# Reading the interface between a minibinder and a DUF4397 protein

The binder covered a surface of mixed character on its target, a DUF4397 domain-containing protein from Microbacteriaceae. Strands and loops offered hydrophobic side chains interspersed with polar ones, while a helical region was rich in arginine.

Target sequence: MVYEPTLTPYIPDETVPLAGAGPTVLVQFFALAAGTQTVNVYRVSEGRQFRVRGGVNLYAVGGATVMDYEPPGGTTITYQAEQFNSAGVSLGFTGTTSTGLFFTRTYIHQPLNPLLAVTANIMLGSADDFSRPSPGSTVWPEGATVGRTIGGQRRGLTGMPLRVRLPTTAALDTFGQMFGSYTTNYPSVICIRNPGPVRIPRLLFAGCLDPHETIAGVNALLTFTMAVDEVAPPYPGLIIPTLRRADIDAAFPTRGARAAAYATRGDRDADFSKAGLAG

Starting minibinder, 91 residues: SEINFYALFRRFVDGILEAIEEFEAKGPSPTADEDYIFIFRMIDSHTRTLDQMRAFYLKPSYRRQVDDILAAMDALLSRLDAAMDEIERQS

Predicted structure:
Amino acid sequence: MVYEPTLTPYIPDETVPLAGAGPTVLVQFFALAAGTQTVNVYRVSEGRQFRVRGGVNLYAVGGATVMDYEPPGGTTITYQAEQFNSAGVSLGFTGTTSTGLFFTRTYIHQPLNPLLAVTANIMLGSADDFSRPSPGSTVWPEGATVGRTIGGQRRGLTGMPLRVRLPTTAALDTFGQMFGSYTTNYPSVICIRNPGPVRIPRLLFAGCLDPHETIAGVNALLTFTMAVDEVAPPYPGLIIPTLRRADIDAAFPTRGARAAAYATRGDRDADFSKAGLAG
Amino acid sequence: SEINFYALFRRFVDGILEAIEEFEAKGPSPTADEDYIFIFRMIDSHTRTLDQMRAFYLKPSYRRQVDDILAAMDALLSRLDAAMDEIERQS
């Protein structure tokens, strides 16, 4: 029996300012191979395979669910999972299911916290001068008149100029927060999702050094300017402040102490000061 | 298609309820702590995703469906906790 995921794509209303995350796909596995305890969830698009963030070592007893914040737009996206038993032994892959997202805006977010998300316009001069260097070289054997080329696989984008215009000062603030704050460090990697037809990839993880914010003119032209390299996505965890019931359990030495701390179960389930304590 | 996620979550709720009923019937045992954590993790894993869905799904029918499942998950957790409290009282 081959089990396959159920997919629910969702695109925010693109006619209003973005509130929260950009477009997503909900990935659900109801039926998995007998004995499955965890899964690693994968997305494939345009010949590239990514682990779904939040879907690595995902607890899957009784089924599994994960929200994917990184699927590209305007192309076929395909999902499956590798299944593992309690001993960590692979039970093989599920079947696949495909879908598409048809958004029209460019979305940029912090991979480790997808709530830090904006829409943006890619401005004139972006992606105008970049390279995909070949790591090979030409060598001349002693006495030869014709060199031999020893080539490698094509590398990703290097040194791409990127200028983005943000729609509001709130979006500009959110974009700045993607690079961290006094209290939160993120890697200098952002996820850019462009629906086309620009020449950059539909899904781009961009390593950013020295981003430069520019606010110019009476009309508050709100831009960030940077040179970016295509990089691997950050480790596929999330640091969204998500309160798990396990976090509450880890915060208290006894169930009695837990019960005494909250007037209602609803208050307990909303106590985000405990988020992350269970690891 | 549109209601598929709701139907799947209802099936998850049913499976967790069945696990809680087995836990209640077993009563005190050397593995009660592990059994509780096992079921708790089933509830926790789905509610993590549901909380994200509630924050991001602005379509009213989707939000109502998510809220309904979250309420069902809260009821399951309350029942699981009550069962564990009873087991601890008998031990």

The binder's first helix lay against target L26, Q28, F30 and T65. Its second helix ran past target R245, Y59, M67 and Y69, and its third presented acidic side chains to target R245, R255 and R258.

All structures and effects came from comparing computer predictions, and none was measured. Each candidate carried one mutation of the template, meaning the best design so far, and was judged against it.

## 1. Q52N

The verdict on Q52N was that it was predicted to bind far worse. In the template, Q52 on helix 2 hydrogen-bonded to target Y69. Asparagine has the same amide on a shorter side chain and may have fallen out of reach, but the candidate could not be placed reliably enough to tell.

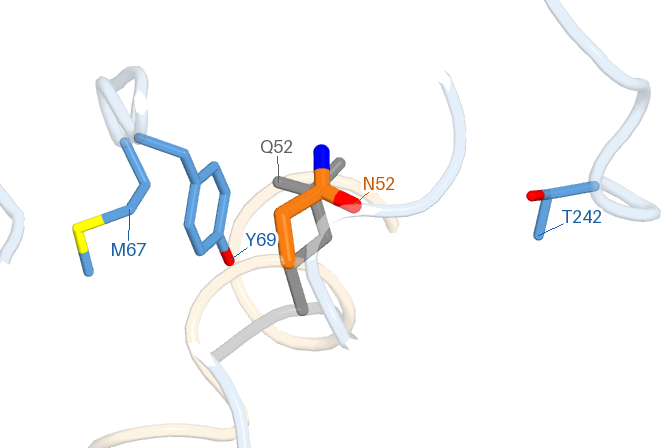
Q52N is shown with the old side chain in gray, the new one in orange, and target M67, Y69 and T242 in blue. Here and below, any dashes link polar atoms that lie close in one sampled model; the text counts only contacts that most of the models share.

## 2. Y36T

For Y36T, the computed strength of binding shrank sharply. Binder Y36, on helix 2, had rested against target R255. Threonine lacks the broad ring that can lie along an arginine and is less suited to a helix. Either could have mattered, though the model gave no dependable arrangement to inspect.

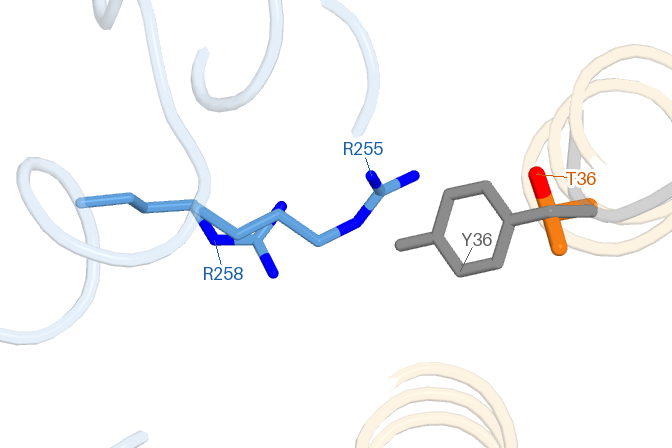
Y36T is overlaid on the template's pose beside target R255 and R258.

## 3. L8M

The binder was changed by L8M, and what followed was a severe impairment of predicted binding. On helix 1, binder L8 had nestled among target T6, Q28 and F30. Methionine is also hydrophobic but longer and more flexible, so leucine's shape may have counted. How this candidate docked remained uncertain.

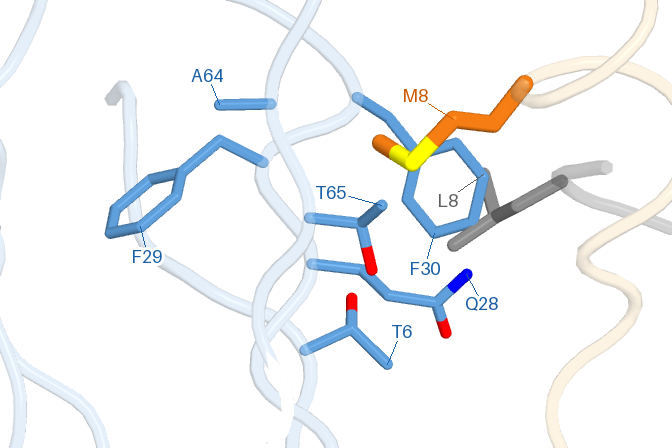
L8M appears with target T6, Q28, F30 and their neighbors.

## 4. F9W

The modelled affinity of F9W was far lower than the template's. Binder F9, on helix 1, had leaned on target T65. The larger tryptophan ring may not have fitted there, although no trustworthy complex emerged to confirm crowding. The starting design remained the template.

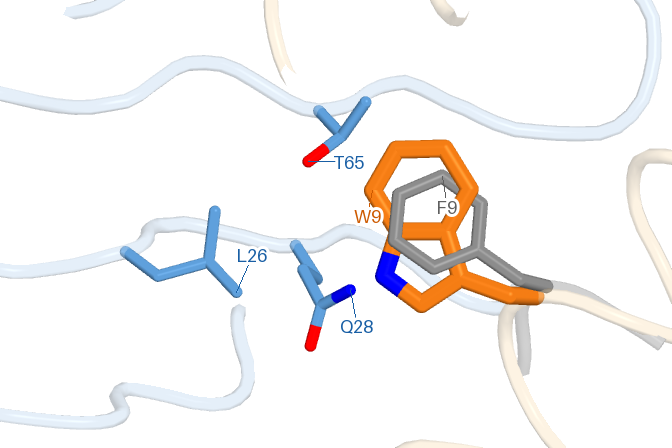
F9W is drawn beside target L26, Q28 and T65.

## 5. R11P

In the predictions, R11P appeared to boost binding greatly. Proline touched target F30, as arginine had, but contacts changed elsewhere around helix 1. Binder I3 and L8 both gained contact with target T8, and L8 exchanged its packing against target T6 and Q28 for a backbone hydrogen bond to Q28. Farther away, binder Y36 left target R255.

Proline restricts the backbone and lacks the amide hydrogen that a regular helix uses, so it often bends or starts a helix. Here it may have reshaped the binder's N-terminal segment to suit the target's strands. R11P was carried forward in the new template.

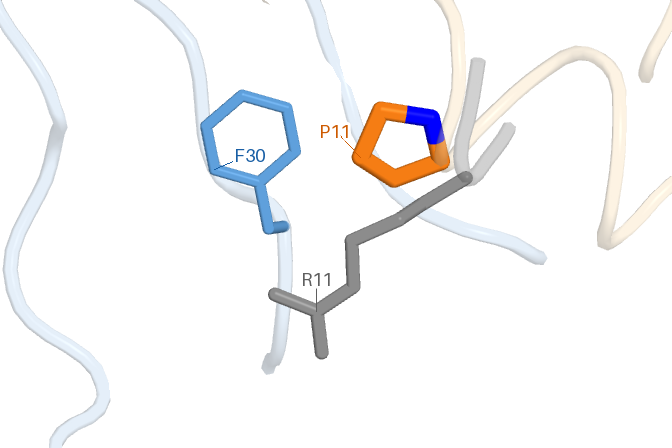
R11P is shown next to target F30.

## 6. F9A

As a result of F9A, computed affinity decreased steeply. In this template, binder F9 packed against target L26 and T65, whereas alanine held no lasting contact. Binder F5 also lost target L26, and binder F12 lost target Q28 and F29, although binder L8 and Y36 regained earlier contacts. The ring probably helped seat its neighbors as well as itself.

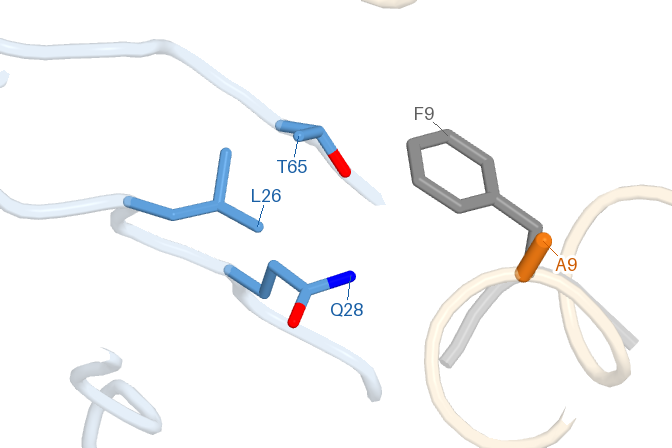
F9A appears with target L26, Q28 and T65.

## 7. D74M

The D74M candidate was expected to bind about as well as the template. On helix 3, binder D74 had touched target R265 and formed a salt bridge with target R268. Methionine found no consistent partner, and the binder shifted on the target. That salt bridge therefore seemed dispensable, or the shift made up for it. The mutation was not kept.

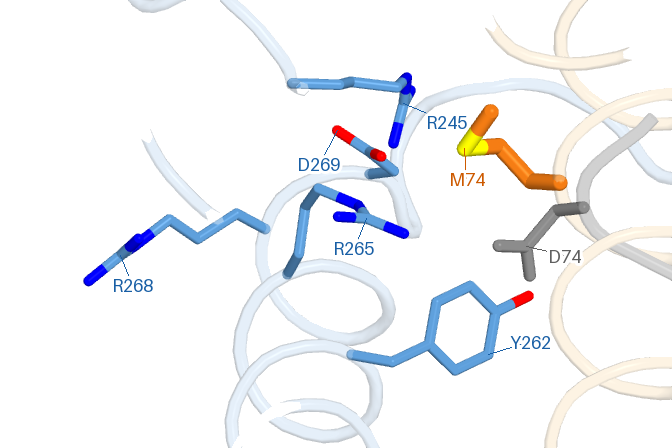
D74M is drawn with target residues including R245, R265 and R268.

## 8. F12Q

With F12Q, predicted binding strength fell a long way. Binder F12, on helix 1, had been surrounded by target Q28, F29, F30 and G63. Glutamine still touched F30 and hydrogen-bonded to target Q28 and T65. Helix 2 gained some contacts, but binder S45 lost its hydrogen bond to the backbone of target Y59. The new bonds apparently could not replace the packing of a flat ring.

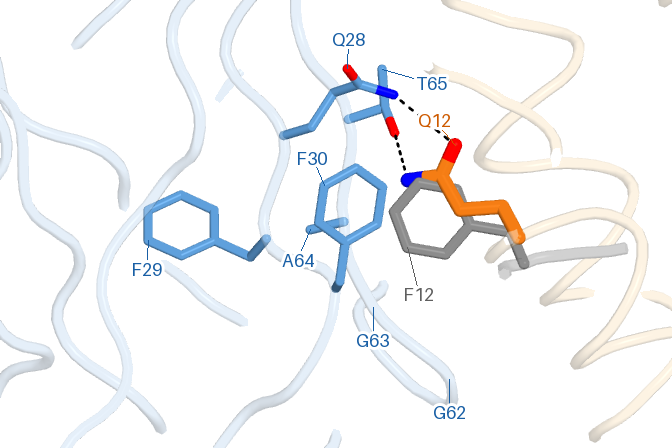
F12Q is shown among target Q28, F29, F30, G63 and T65.

## 9. F9Q

Introducing F9Q led to a large impairment in modelled binding. Where binder F9 had packed against target L26 and T65, glutamine only grazed these residues and target Q28. The binder moved, its F5 leaving target L26 and its H46 leaving target A64. A flexible polar chain seemed a poor substitute for the nonpolar ring.

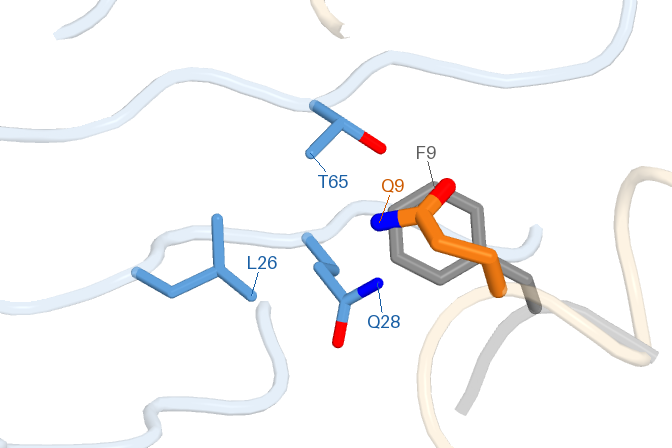
F9Q is pictured near target L26, Q28 and T65.

## 10. L8G

Compared with the template, L8G had lower predicted affinity. Glycine preserved the backbone hydrogen bond to target Q28, which needs no side chain, but gave up leucine's packing against target T8. Contacts gained by binder Y36, Q52 and L77 did not make up the difference. The lost packing, perhaps together with glycine's flexibility, was the likely cost.

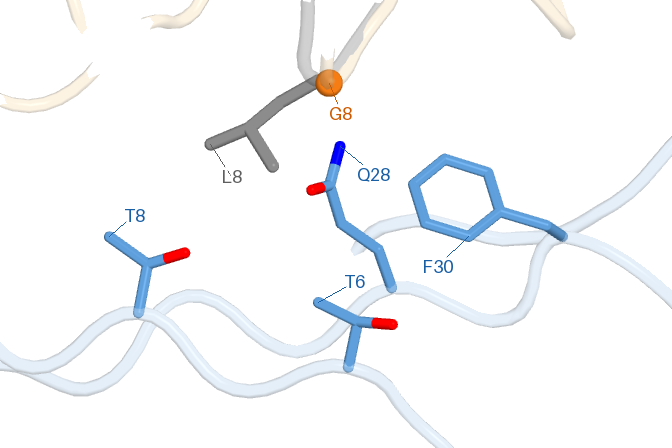
L8G appears beside target T6, T8, Q28 and F30.

## 11. F56T

According to the computation, F56T appeared to improve binding. At the end of helix 2, binder F56 had touched target A21, M67, Y69, P114, L115 and I240. Threonine retained only M67 and Y69 but added a hydrogen bond to Y69. Elsewhere, binder F5 lost contact with target L26.

A small side chain bearing both a methyl and a hydroxyl may have matched the methionine and tyrosine better than the bulky ring did, even though it touched less of the target. F56T joined R11P in the template.

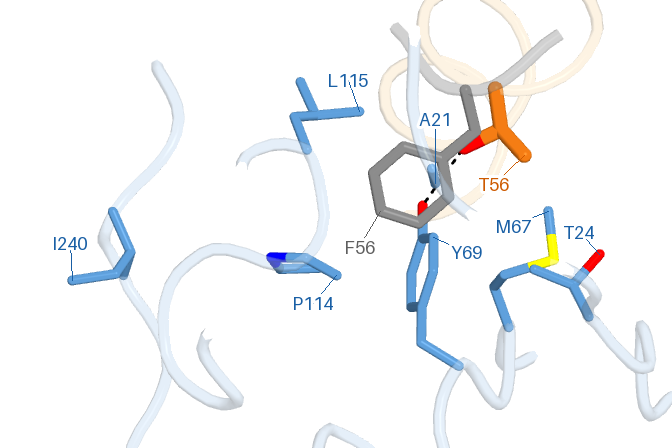
F56T is shown with target A21, M67, Y69, P114, L115 and I240.

## 12. F12H

After F12H, computed affinity held about level. Phenylalanine had packed against target Q28, F29, F30 and G63, while histidine lay against target F30 and T65 and hydrogen-bonded to Q28. Binder D44 also gained contact with target A246, and binder T49 a hydrogen bond to target T65.

Glutamine had also bonded to Q28, on the previous template, yet fared badly. This suggested that histidine's flat aromatic ring made the difference. The template kept F12.

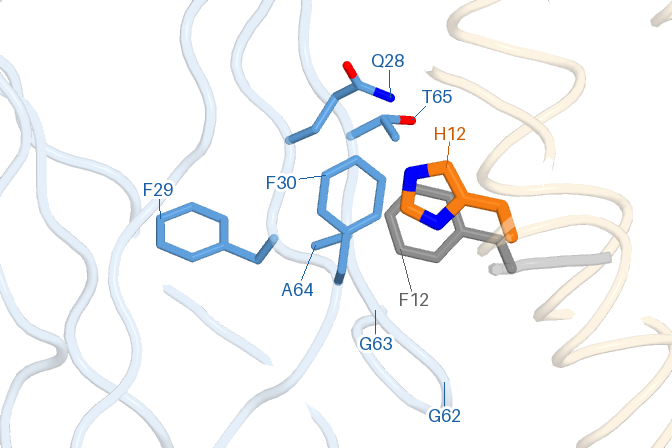
F12H is drawn among target Q28, F29, F30, G63 and T65.

## 13. F9V

As for F9V, it was predicted to bind worse. Binder F9 touched target T65 in this template, while valine made no stable contact. Binder H46 and T49 lost their packing against target A64 and V66, respectively, although binder D44 reached target A246. Hydrophobic character alone seemed insufficient without phenylalanine's reach and shape.

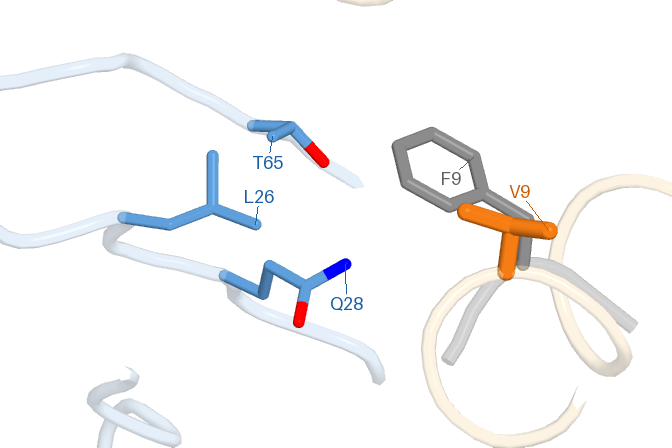
F9V is shown near target L26, Q28 and T65.

## 14. D44Q

For D44Q, the modelled strength of binding persisted with little change. Binder D44, on helix 2, only brushed target R244, R245 and A246 in the template, and glutamine engaged none of them consistently. Despite the nearby arginines, the negative charge apparently contributed little. The template was left as it was.

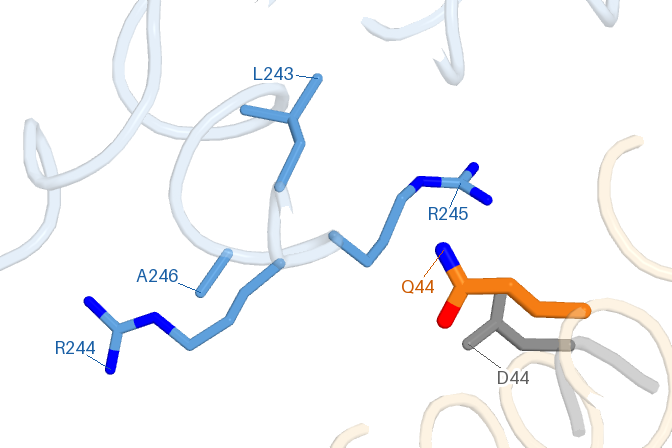
D44Q appears with target L243, R244, R245 and A246.

## 15. L8V

The binder was altered by L8V, and predicted binding suffered. Leucine had packed against target T8 and made a backbone hydrogen bond to target Q28. Valine merely skimmed target T8, L26, Q28 and F30, and a new contact between binder M42 and target G62 did not compensate. Being shorter and branched close to the backbone, valine may have been unable to support either of leucine's interactions.

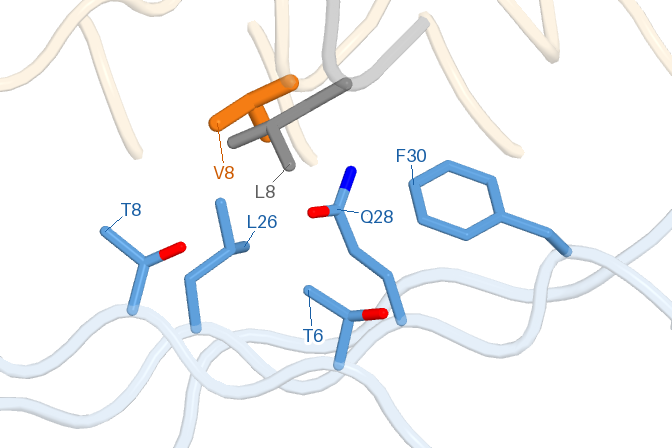
L8V is pictured beside target T8, L26, Q28 and F30.

## The best design and what the target favored

The best design overall was R11P+F56T. It was predicted to bind far better than the start, and its interface was modelled with confidence.

Final sequence: SEINFYALFRPFVDGILEAIEEFEAKGPSPTADEDYIFIFRMIDSHTRTLDQMRATYLKPSYRRQVDDILAAMDALLSRLDAAMDEIERQS

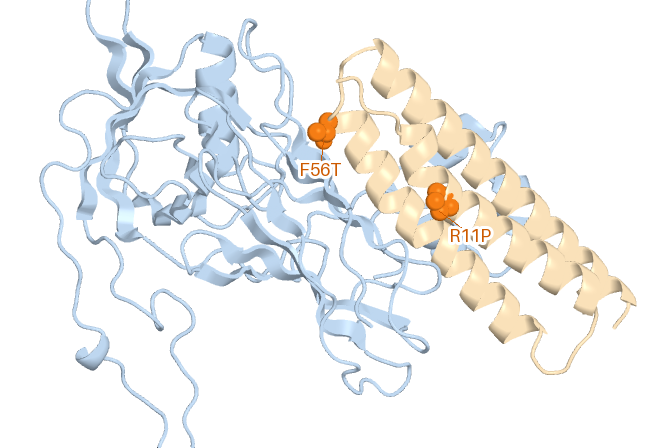
The whole final complex is shown with the target in pale blue, the binder in pale orange and the side chains changed by R11P+F56T as orange spheres.

The predictions favored a closely fitted first helix against target T8, Q28, F30 and T65. Binder position 8 preferred leucine to methionine, glycine or valine, and position 9 preferred phenylalanine to larger, smaller or polar replacements. Position 11 did much better with proline than with arginine, and position 12 appeared to need an aromatic ring, either phenylalanine or histidine.

On helix 2, they favored a small hydrogen-bonding threonine at position 56, facing target M67 and Y69. Shortening binder Y36 or Q52 was very costly in the starting design, although neither held a steady contact in the final complex, so the contacts left their importance unexplained.

On helix 3, binder D74, D81, D85 and E88 formed salt bridges with the target's arginines. Only D74 was varied, and like D44 on helix 2 it could lose its charge at little predicted cost. The predictions thus left some freedom at those acidic positions, while arguing against shrinking or enlarging binder L8 and F9, or trading the ring at position 12 for hydrogen bonds alone.